# Side chains at the interface of a minibinder and a DUF4062 protein

The target, a DUF4062 domain-containing protein from Thermococcaceae, or possibly one domain of it: MFGIFKKKKKRGPLVYLSEPTLLYHTKTERIILEIIEEKLNSTNVIKPSDYGLRDISDRIAEVDYVVAVAIKGKFSSLVCREVSKAKKFKKKIYTLDIARDLNSIIYVFSEGIPEHIEWLDERQTQEFFNEFLAKDFIGASFKGFFLGYRNHEW

The starting design, a 72-residue minibinder: SNREAFARGGVPLDDALWLVYNYALFLLRAFRERPSAEELRLLERIERAAEEGDADEAVETFRRLERIIYSS

Predicted starting complex, target first:
Amino acid sequence: MFGIFKKKKKRGPLVYLSEPTLLYHTKTERIILEIIEEKLNSTNVIKPSDYGLRDISDRIAEVDYVVAVAIKGKFSSLVCREVSKAKKFKKKIYTLDIARDLNSIIYVFSEGIPEHIEWLDERQTQEFFNEFLAKDFIGASFKGFFLGYRNHEW
Amino acid sequence: SNREAFARGGVPLDDALWLVYNYALFLLRAFRERPSAEELRLLERIERAAEEGDADEAVETFRRLERIIYSS
Repeated sequence: MFGIFKKKKKRGPLVYLSEPTLLYHTKTERIILEIIEEKLNSTNVIKPSDYGLRDISDRIAEVDYVVAVAIKGKFSSLVCREVSKAKKFKKKIYTLDIARDLNSIIYVFSEGIPEHIEWLDERQTQEFFNEFLAKDFIGASFKGFFLGYRNHEW
Repeated sequence: SNREAFARGGVPLDDALWLVYNYALFLLRAFRERPSAEELRLLERIERAAEEGDADEAVETFRRLERIIYSS
């Protein structure tokens, strides 16, 4: 027998969210969804974080818009592949760049793909994720898991 | 415990456990054309551990998965 749960209504254009794997299920992903609602008037979002390992990028053919997320002006390898597919399907692409400005995180929403965006391959993405995690305090916890170090102060 | 280690790192537990899962998912997508049945089962275990807030299960399962990936 099925249970009853509260559903949120889906509205507006269908959007494919192409984001770095590292952001799945984070508070940052929730902020991205809020920005999509604000900028594109849509809560109707297809996102890979709902599908585990399954490749759903063929569904880009079904959408009205693609939002491609960069971190510090860099597209991860998965985002690069999905953006390439979006171009092949002639889909309208928006870029959402998550950057640091002094001590703040800023979100820059652009139509198209800004010229400065770097397109990373898989190894470059792995190196970037490792550097990012270590630098931004999450790495201390991960280093404790993988390298046997005790956590640093905080 | 792994829960205590995450607390000392200053990262909320939910965020930290999803990052463990997300990194595992990235490694499989980036470096495994066809993940094995064992690799897929381990990934699913990490996902459940992240949903349930079970830090020890998430980390121990990730270490097992990582060993398989590096041994290939």

The site combines the target's T21 to H25, a loop carrying G52 and L53, a helical face from E122 to N130, and hydrophobic residues from I138 to F146. The binder meets it mainly with helix 2. Every structure and binding change here comes from calculation, not experiment. Each trial mutates the running best, initially the starting design, and is compared with it.

## Helix 2 and its surroundings

What happens when the binder takes F26->W and R29->F, both in helix 2? Computed binding goes down sharply. Binder F26 lies against target T21, T125, Q126 and F129, while binder R29 hydrogen-bonds to the target's Y24 and G52 backbone. The variant has no reliable predicted placement. Tryptophan may be too bulky, and phenylalanine cannot supply arginine's hydrogen bonds, so either mutation could be responsible.

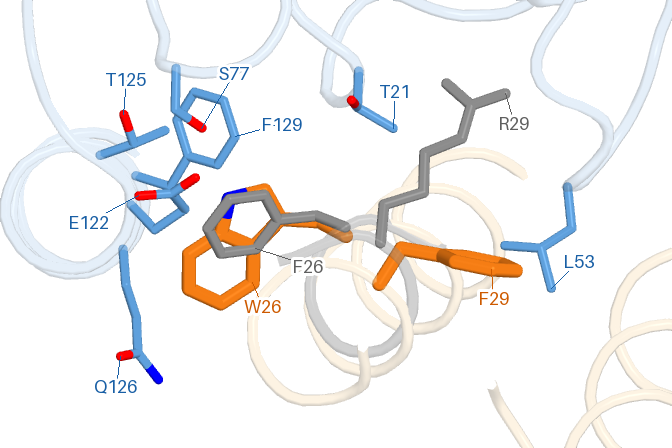
Binder F26->W and R29->F, overlaid on the earlier pose near target T21, L53 and F129, with old side chains gray, new ones orange and target residues blue. These views use one predicted model apiece and draw its polar contacts as dashes; a bond that most other predictions lack is treated as absent in the text.

How does the helix 2 pair N22->W and F31->L fare? It takes computed binding far down. Binder N22 hydrogen-bonds to the backbone of target L22 and Y24, and binder F31 rests on target E122 and Q126. Afterwards the binding arrangement is uncertain. A large ring probably cannot replace a small amide so near the backbone, though the leucine may also contribute.

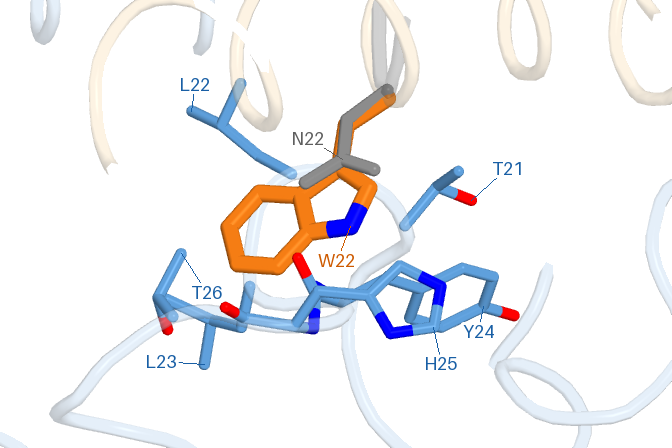
Binder N22->W, overlaid on the earlier pose beside target T21, L22 and Y24.

What does Y23->I, also in helix 2, do alone? Computed binding goes down a long way. The binder's tyrosine hydrogen-bonds to target N130, whereas the variant cannot be placed with confidence. Isoleucine is shorter and has no hydroxyl, so lost reach and polarity are plausible causes.

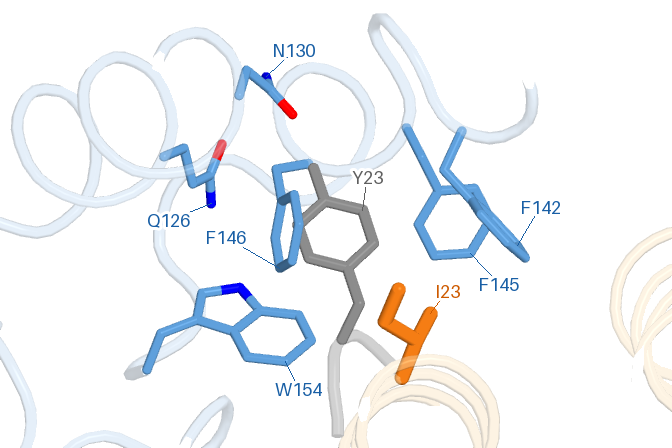
Binder Y23->I with target Q126, N130 and F142.

Suppose N2->F in helix 1 accompanies W18->H in helix 2: what follows? A large drop in computed binding. Binder N2 has no lasting target contact, while binder W18 leans on target H25. The smaller histidine may cover that surface less well, but with two mutations and no dependable pose, the cause stays open.

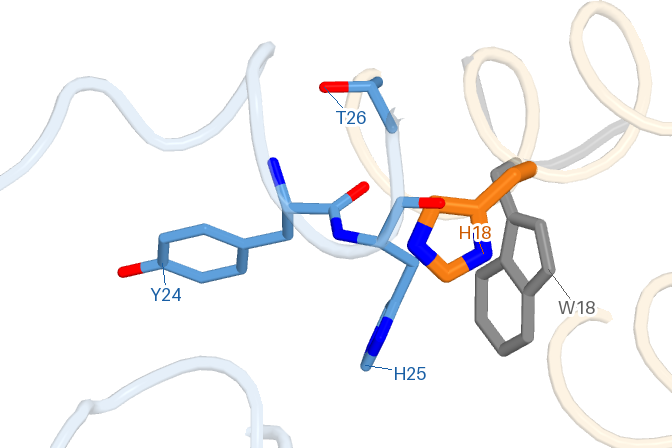
Binder W18->H, overlaid on the earlier pose near target Y24, H25 and T26.

How does the binder respond to Y23->Q? Its computed binding goes down steeply. Glutamine could in principle inherit tyrosine's hydrogen bond to target N130, yet no convincing complex emerges. A polar tip alone seems insufficient here.

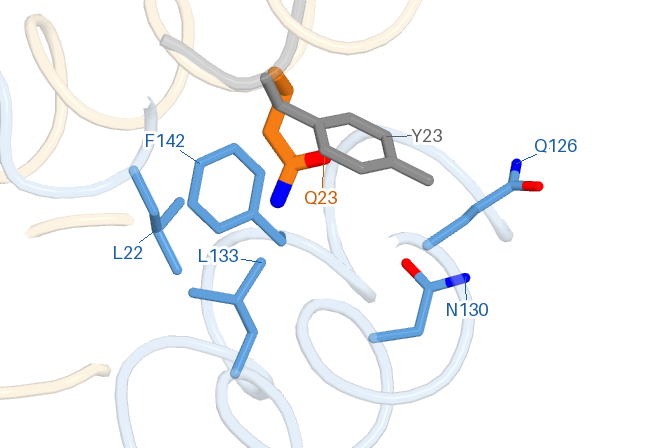
Binder Y23->Q, overlaid on the earlier pose among target L22, Q126, N130 and L133.

And Y23->E? Computed binding again goes far down, and the binder's placement is unresolved. Glutamate might accept a hydrogen bond from target N130, but it adds a charge that is costly to bury. Together with isoleucine and glutamine, it suggests that tyrosine's combination of ring and hydroxyl matters.

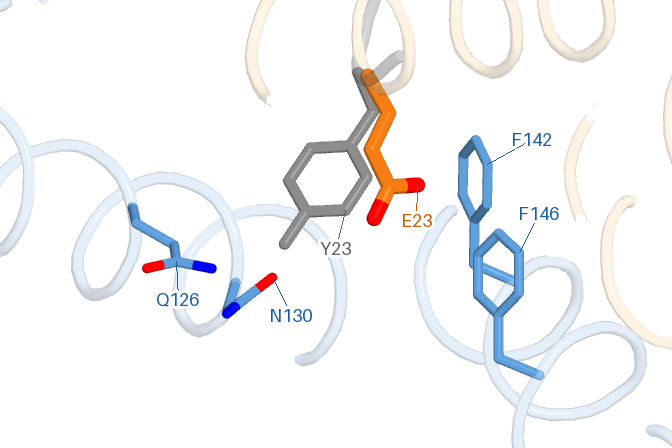
Binder Y23->E, overlaid on the earlier pose near target Q126, N130 and F142.

What comes of A5->E in helix 1 with F26->D? Computed binding stays about level, and the starting design remains the running best. Binder position 5 only grazes target S141 with either side chain. Binder D26 gives up phenylalanine's contacts with target T125, Q126 and F129, but still touches target T21 and now hydrogen-bonds to it.

The binder also shifts. Its Y21 meets target H25, its R29 trades a hydrogen bond with the target's G52 backbone for one with T21, and its A30 and F31 leave target E122. The new contacts may offset the lost packing.

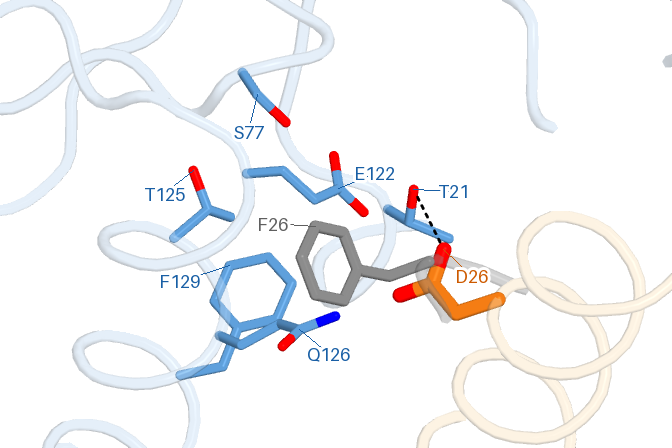
Binder F26->D with target T21, T125, Q126 and F129.

Where does F26->N alone lead? Computed binding goes down heavily. The ring's packing against target T21 and the helical face is removed, and no trustworthy pose remains. Asparagine is about the size of aspartate, so size cannot explain the contrast with the previous trial. Aspartate's charge or the accompanying A5->E might.

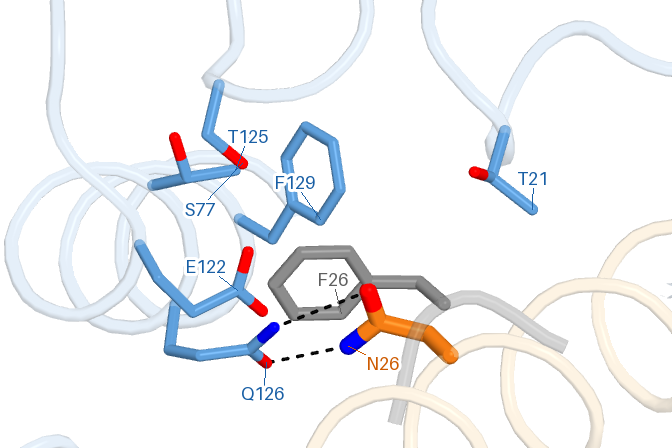
Binder F26->N with target T21, T125, Q126 and F129.

What is the effect of N22->F? It sends computed binding far down. Phenylalanine's side chain cannot reproduce the hydrogen bonds to the backbone of target L22 and Y24, and the modelled complex becomes unreliable. This single mutation supports the inference that the position needs a compact polar group.

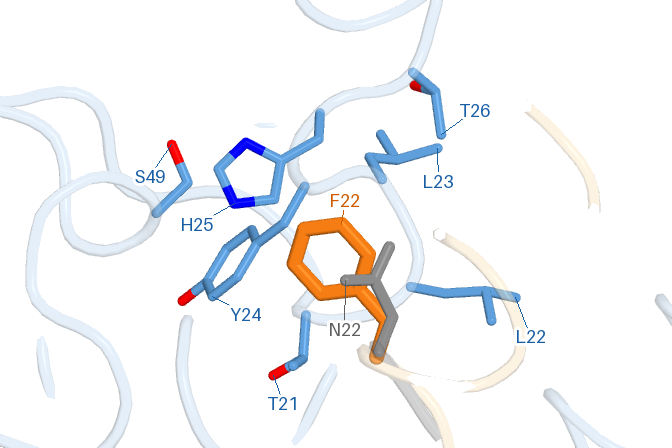
Binder N22->F, overlaid on the earlier pose beside target T21, L22 and Y24.

## The flanks near target I138 and R123

What happens with G9->A in helix 1 and Y70->D in helix 4? Computed binding goes up sharply, and both mutations enter the running best. Binder G9 only brushes target F137, S141 and W154, whereas alanine settles against target I138. Binder Y70 has no consistent partner, but aspartate forms a salt bridge with target R123 and a hydrogen bond with target Q126. Binder L40 loses contact with target L53.

Alanine adds hydrophobic surface and generally steadies a helix, while aspartate complements arginine's positive charge. Both are plausible benefits, and this trial does not separate them.

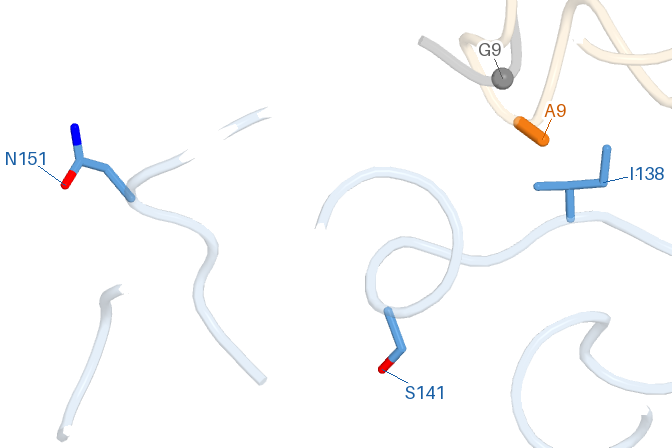
Binder G9->A with target I138, S141 and N151.

How does this design take F31->Y together with the reversal D70->Y? Computed binding goes down by a wide margin, so binder F31 and D70 stay. Both new tyrosines hydrogen-bond to target Q126, but position 31 stops packing against target E122 and R123, and the salt bridge disappears. The binder moves: its L19 leaves target F142, and its R29 leaves target L78 and bonds to target T21. Losing both contacts with target R123 may be the cost, although neither mutation is isolated.

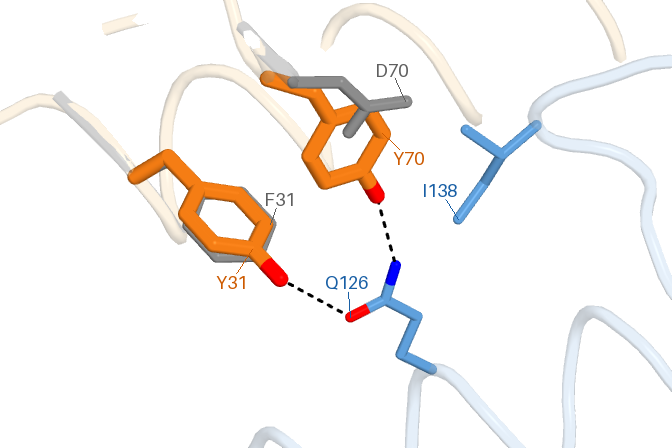
Binder F31->Y and D70->Y near target Q126 and I138, with the old binder overlaid on the new pose.

## The central face of helix 2

What do A16->L and F26->R do together? They bring computed binding far down. Binder A16 makes no regular target contact, while binder F26 still sits among target T21, T125, Q126 and F129. The variant's position is uncertain. A long, positive side chain may suit that partly hydrophobic surface poorly, but an effect of the leucine cannot be excluded.

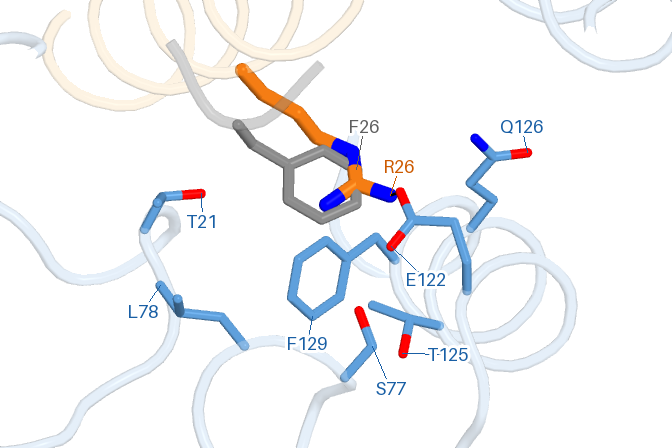
Binder F26->R with target T21, E122, T125, Q126 and F129.

How about L19->G? Down goes computed binding, and by a lot. The binder's leucine touches target F142, glycine holds no stable contact, and binder L28 also parts from target L53. Lost hydrophobic packing probably matters, and glycine's flexibility may loosen helix 2 as well.

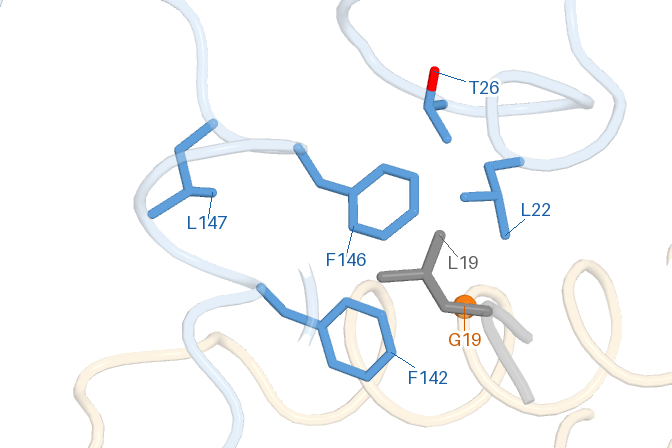
Binder L19->G with target L22, F142 and F146.

What results from P12->L, in the loop before helix 2, combined with Y23->Q? Computed binding goes down greatly. Binder P12 has no persistent target partner. Binder Y23, in this running best, nestles among target L22, Q126, F129, N130 and L133, hydrogen-bonding to the target's N130 and Q126 backbone. The variant yields no credible pose. Since Y23->Q alone is damaging in the starting design, it is the likelier cause here.

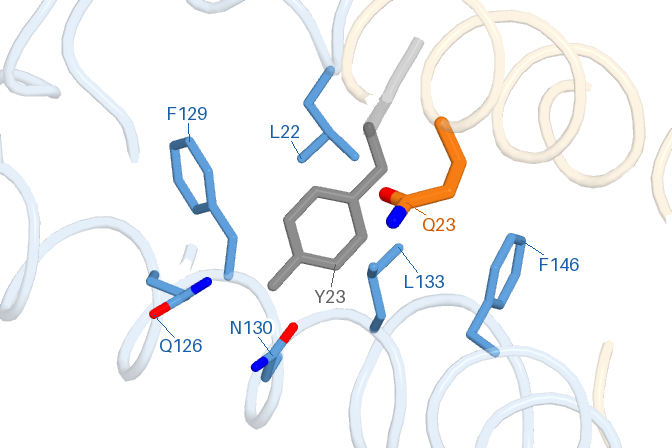
Binder Y23->Q with target L22, Q126, F129, N130 and L133.

What is the result of A16->G with N22->H? Computed binding drops steeply. Binder A16 has no steady contact to lose, but binder N22 bonds to the backbone of target L22 and Y24, and the variant cannot be reliably positioned. Histidine is polar, yet its ring may present the wrong hydrogen-bond geometry. The glycine could also weaken the helix.

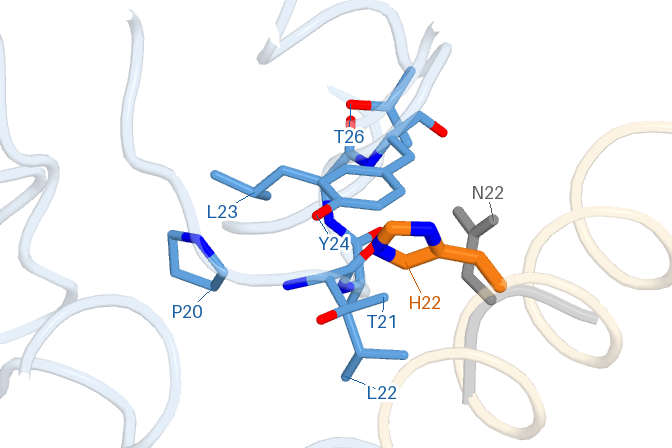
Binder N22->H, overlaid on the earlier pose beside target T21, L22 and Y24.

Which way does L25->Y move the prediction? Computed binding goes far down. Tyrosine keeps leucine's contacts with target T21, Y24 and L53, and also touches target G52 and hydrogen-bonds to its backbone. Binder N22 gains a backbone hydrogen bond to target T21, while binder R29 loses its bond to target Y24. That loss or crowding may count, but the contacts do not readily explain so large a fall.

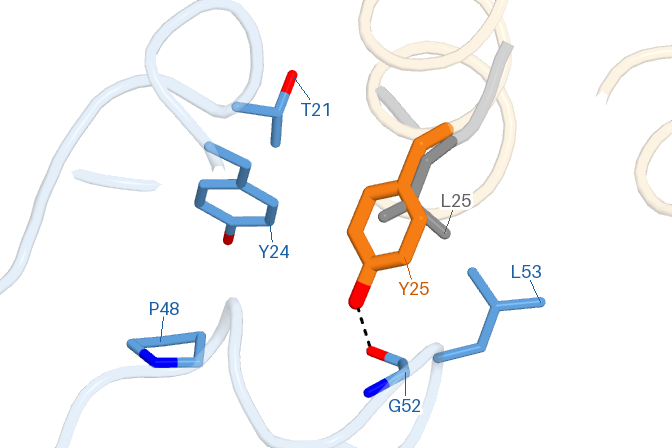
Binder L25->Y with target T21, Y24, G52 and L53.

What does F26->M bring? A large decline in computed binding. Methionine keeps the contact with target T21 but not those with target T125, Q126 and F129. As the binder shifts, its Y23 loses target F129 and the hydrogen bond to N130, and its R29 bonds to target T21 instead of Y24. Binder Y21 gains contact with target H25, and binder N22 bonds to the target's T21 backbone.

Hydrophobicity alone therefore seems insufficient. Phenylalanine may help seat its neighbours, though the level result with A5->E and F26->D shows that the ring is not the only workable arrangement.

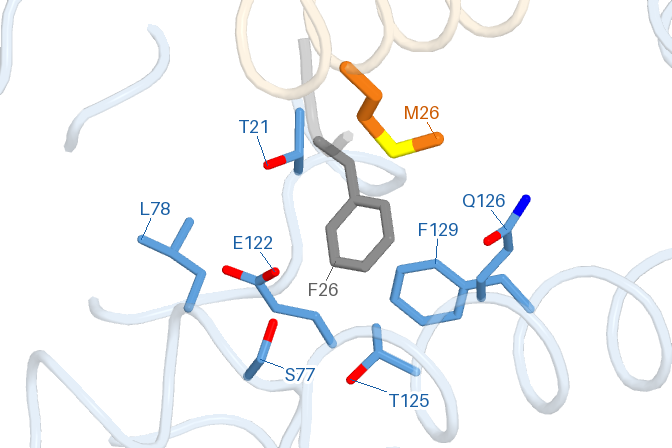
Binder F26->M with target T21, T125, Q126 and F129.

## Helix 3, behind the contact surface

What follows from I46->V in helix 3? Computed binding goes up, and the variant becomes the running best. Neither side chain makes sustained contact with the target. Elsewhere, binder V11 meets target F137, binder P12 meets target L147, and the backbone of binder N22 bonds to target T21, while binder L19 leaves target F142. The slightly smaller valine may adjust how the binder's helices pack, but no direct contact explains the gain.

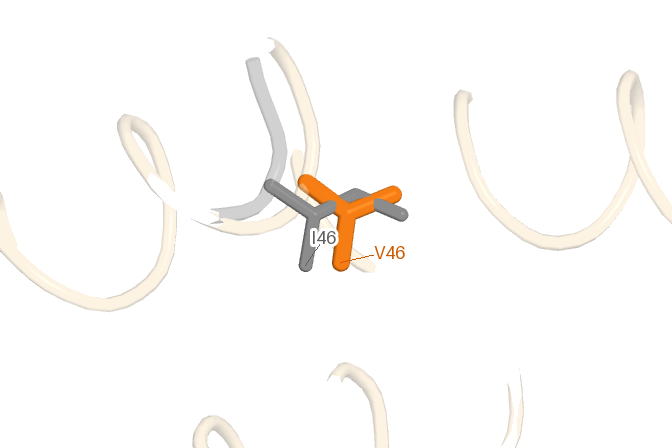
Binder I46->V, with no target residue near enough to be drawn.

## The interface as a whole

The best design overall carries G9->A, I46->V and Y70->D. Its computed binding is far above that of the starting design, and its interface is predicted with confidence.

Its sequence: SNREAFARAGVPLDDALWLVYNYALFLLRAFRERPSAEELRLLERVERAAEEGDADEAVETFRRLERIIDSS

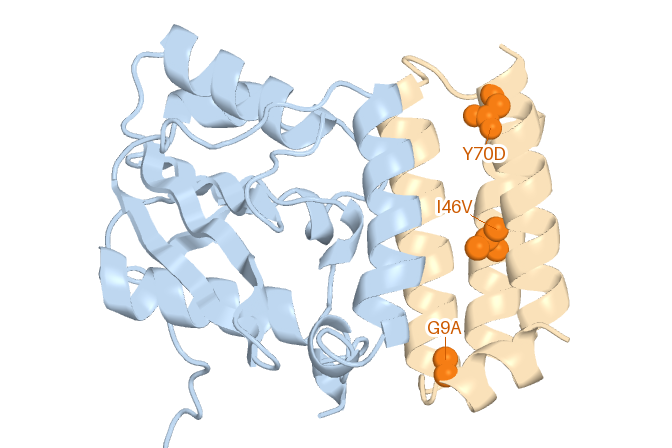
The whole final complex, with the target pale blue, the binder pale orange and the side chains that differ from the start as orange spheres.

The predictions favor an interface carried by binder helix 2. They prefer a small amide at 22 to bond with the target backbone, and tyrosine at 23 to pack while reaching target N130. They also favor leucine at 19 against the target's phenylalanines, leucine at 25 beside target Y24 and L53, and phenylalanine at 26 spanning target T21 and the helical face.

Around that centre, they favor binder alanine at 9 near target I138 together with aspartate at 70 facing target R123, with F31 retained and valine at 46. They disfavor rings at binder position 22, isoleucine, glutamine or glutamate at 23, glycine at 19, tyrosine at 25, and asparagine or methionine at 26. Tryptophan and arginine at 26 also fare poorly, though only tested alongside other mutations. An added hydrogen bond does not by itself raise predicted binding, so each mutation is best judged together with what happens to its neighbours.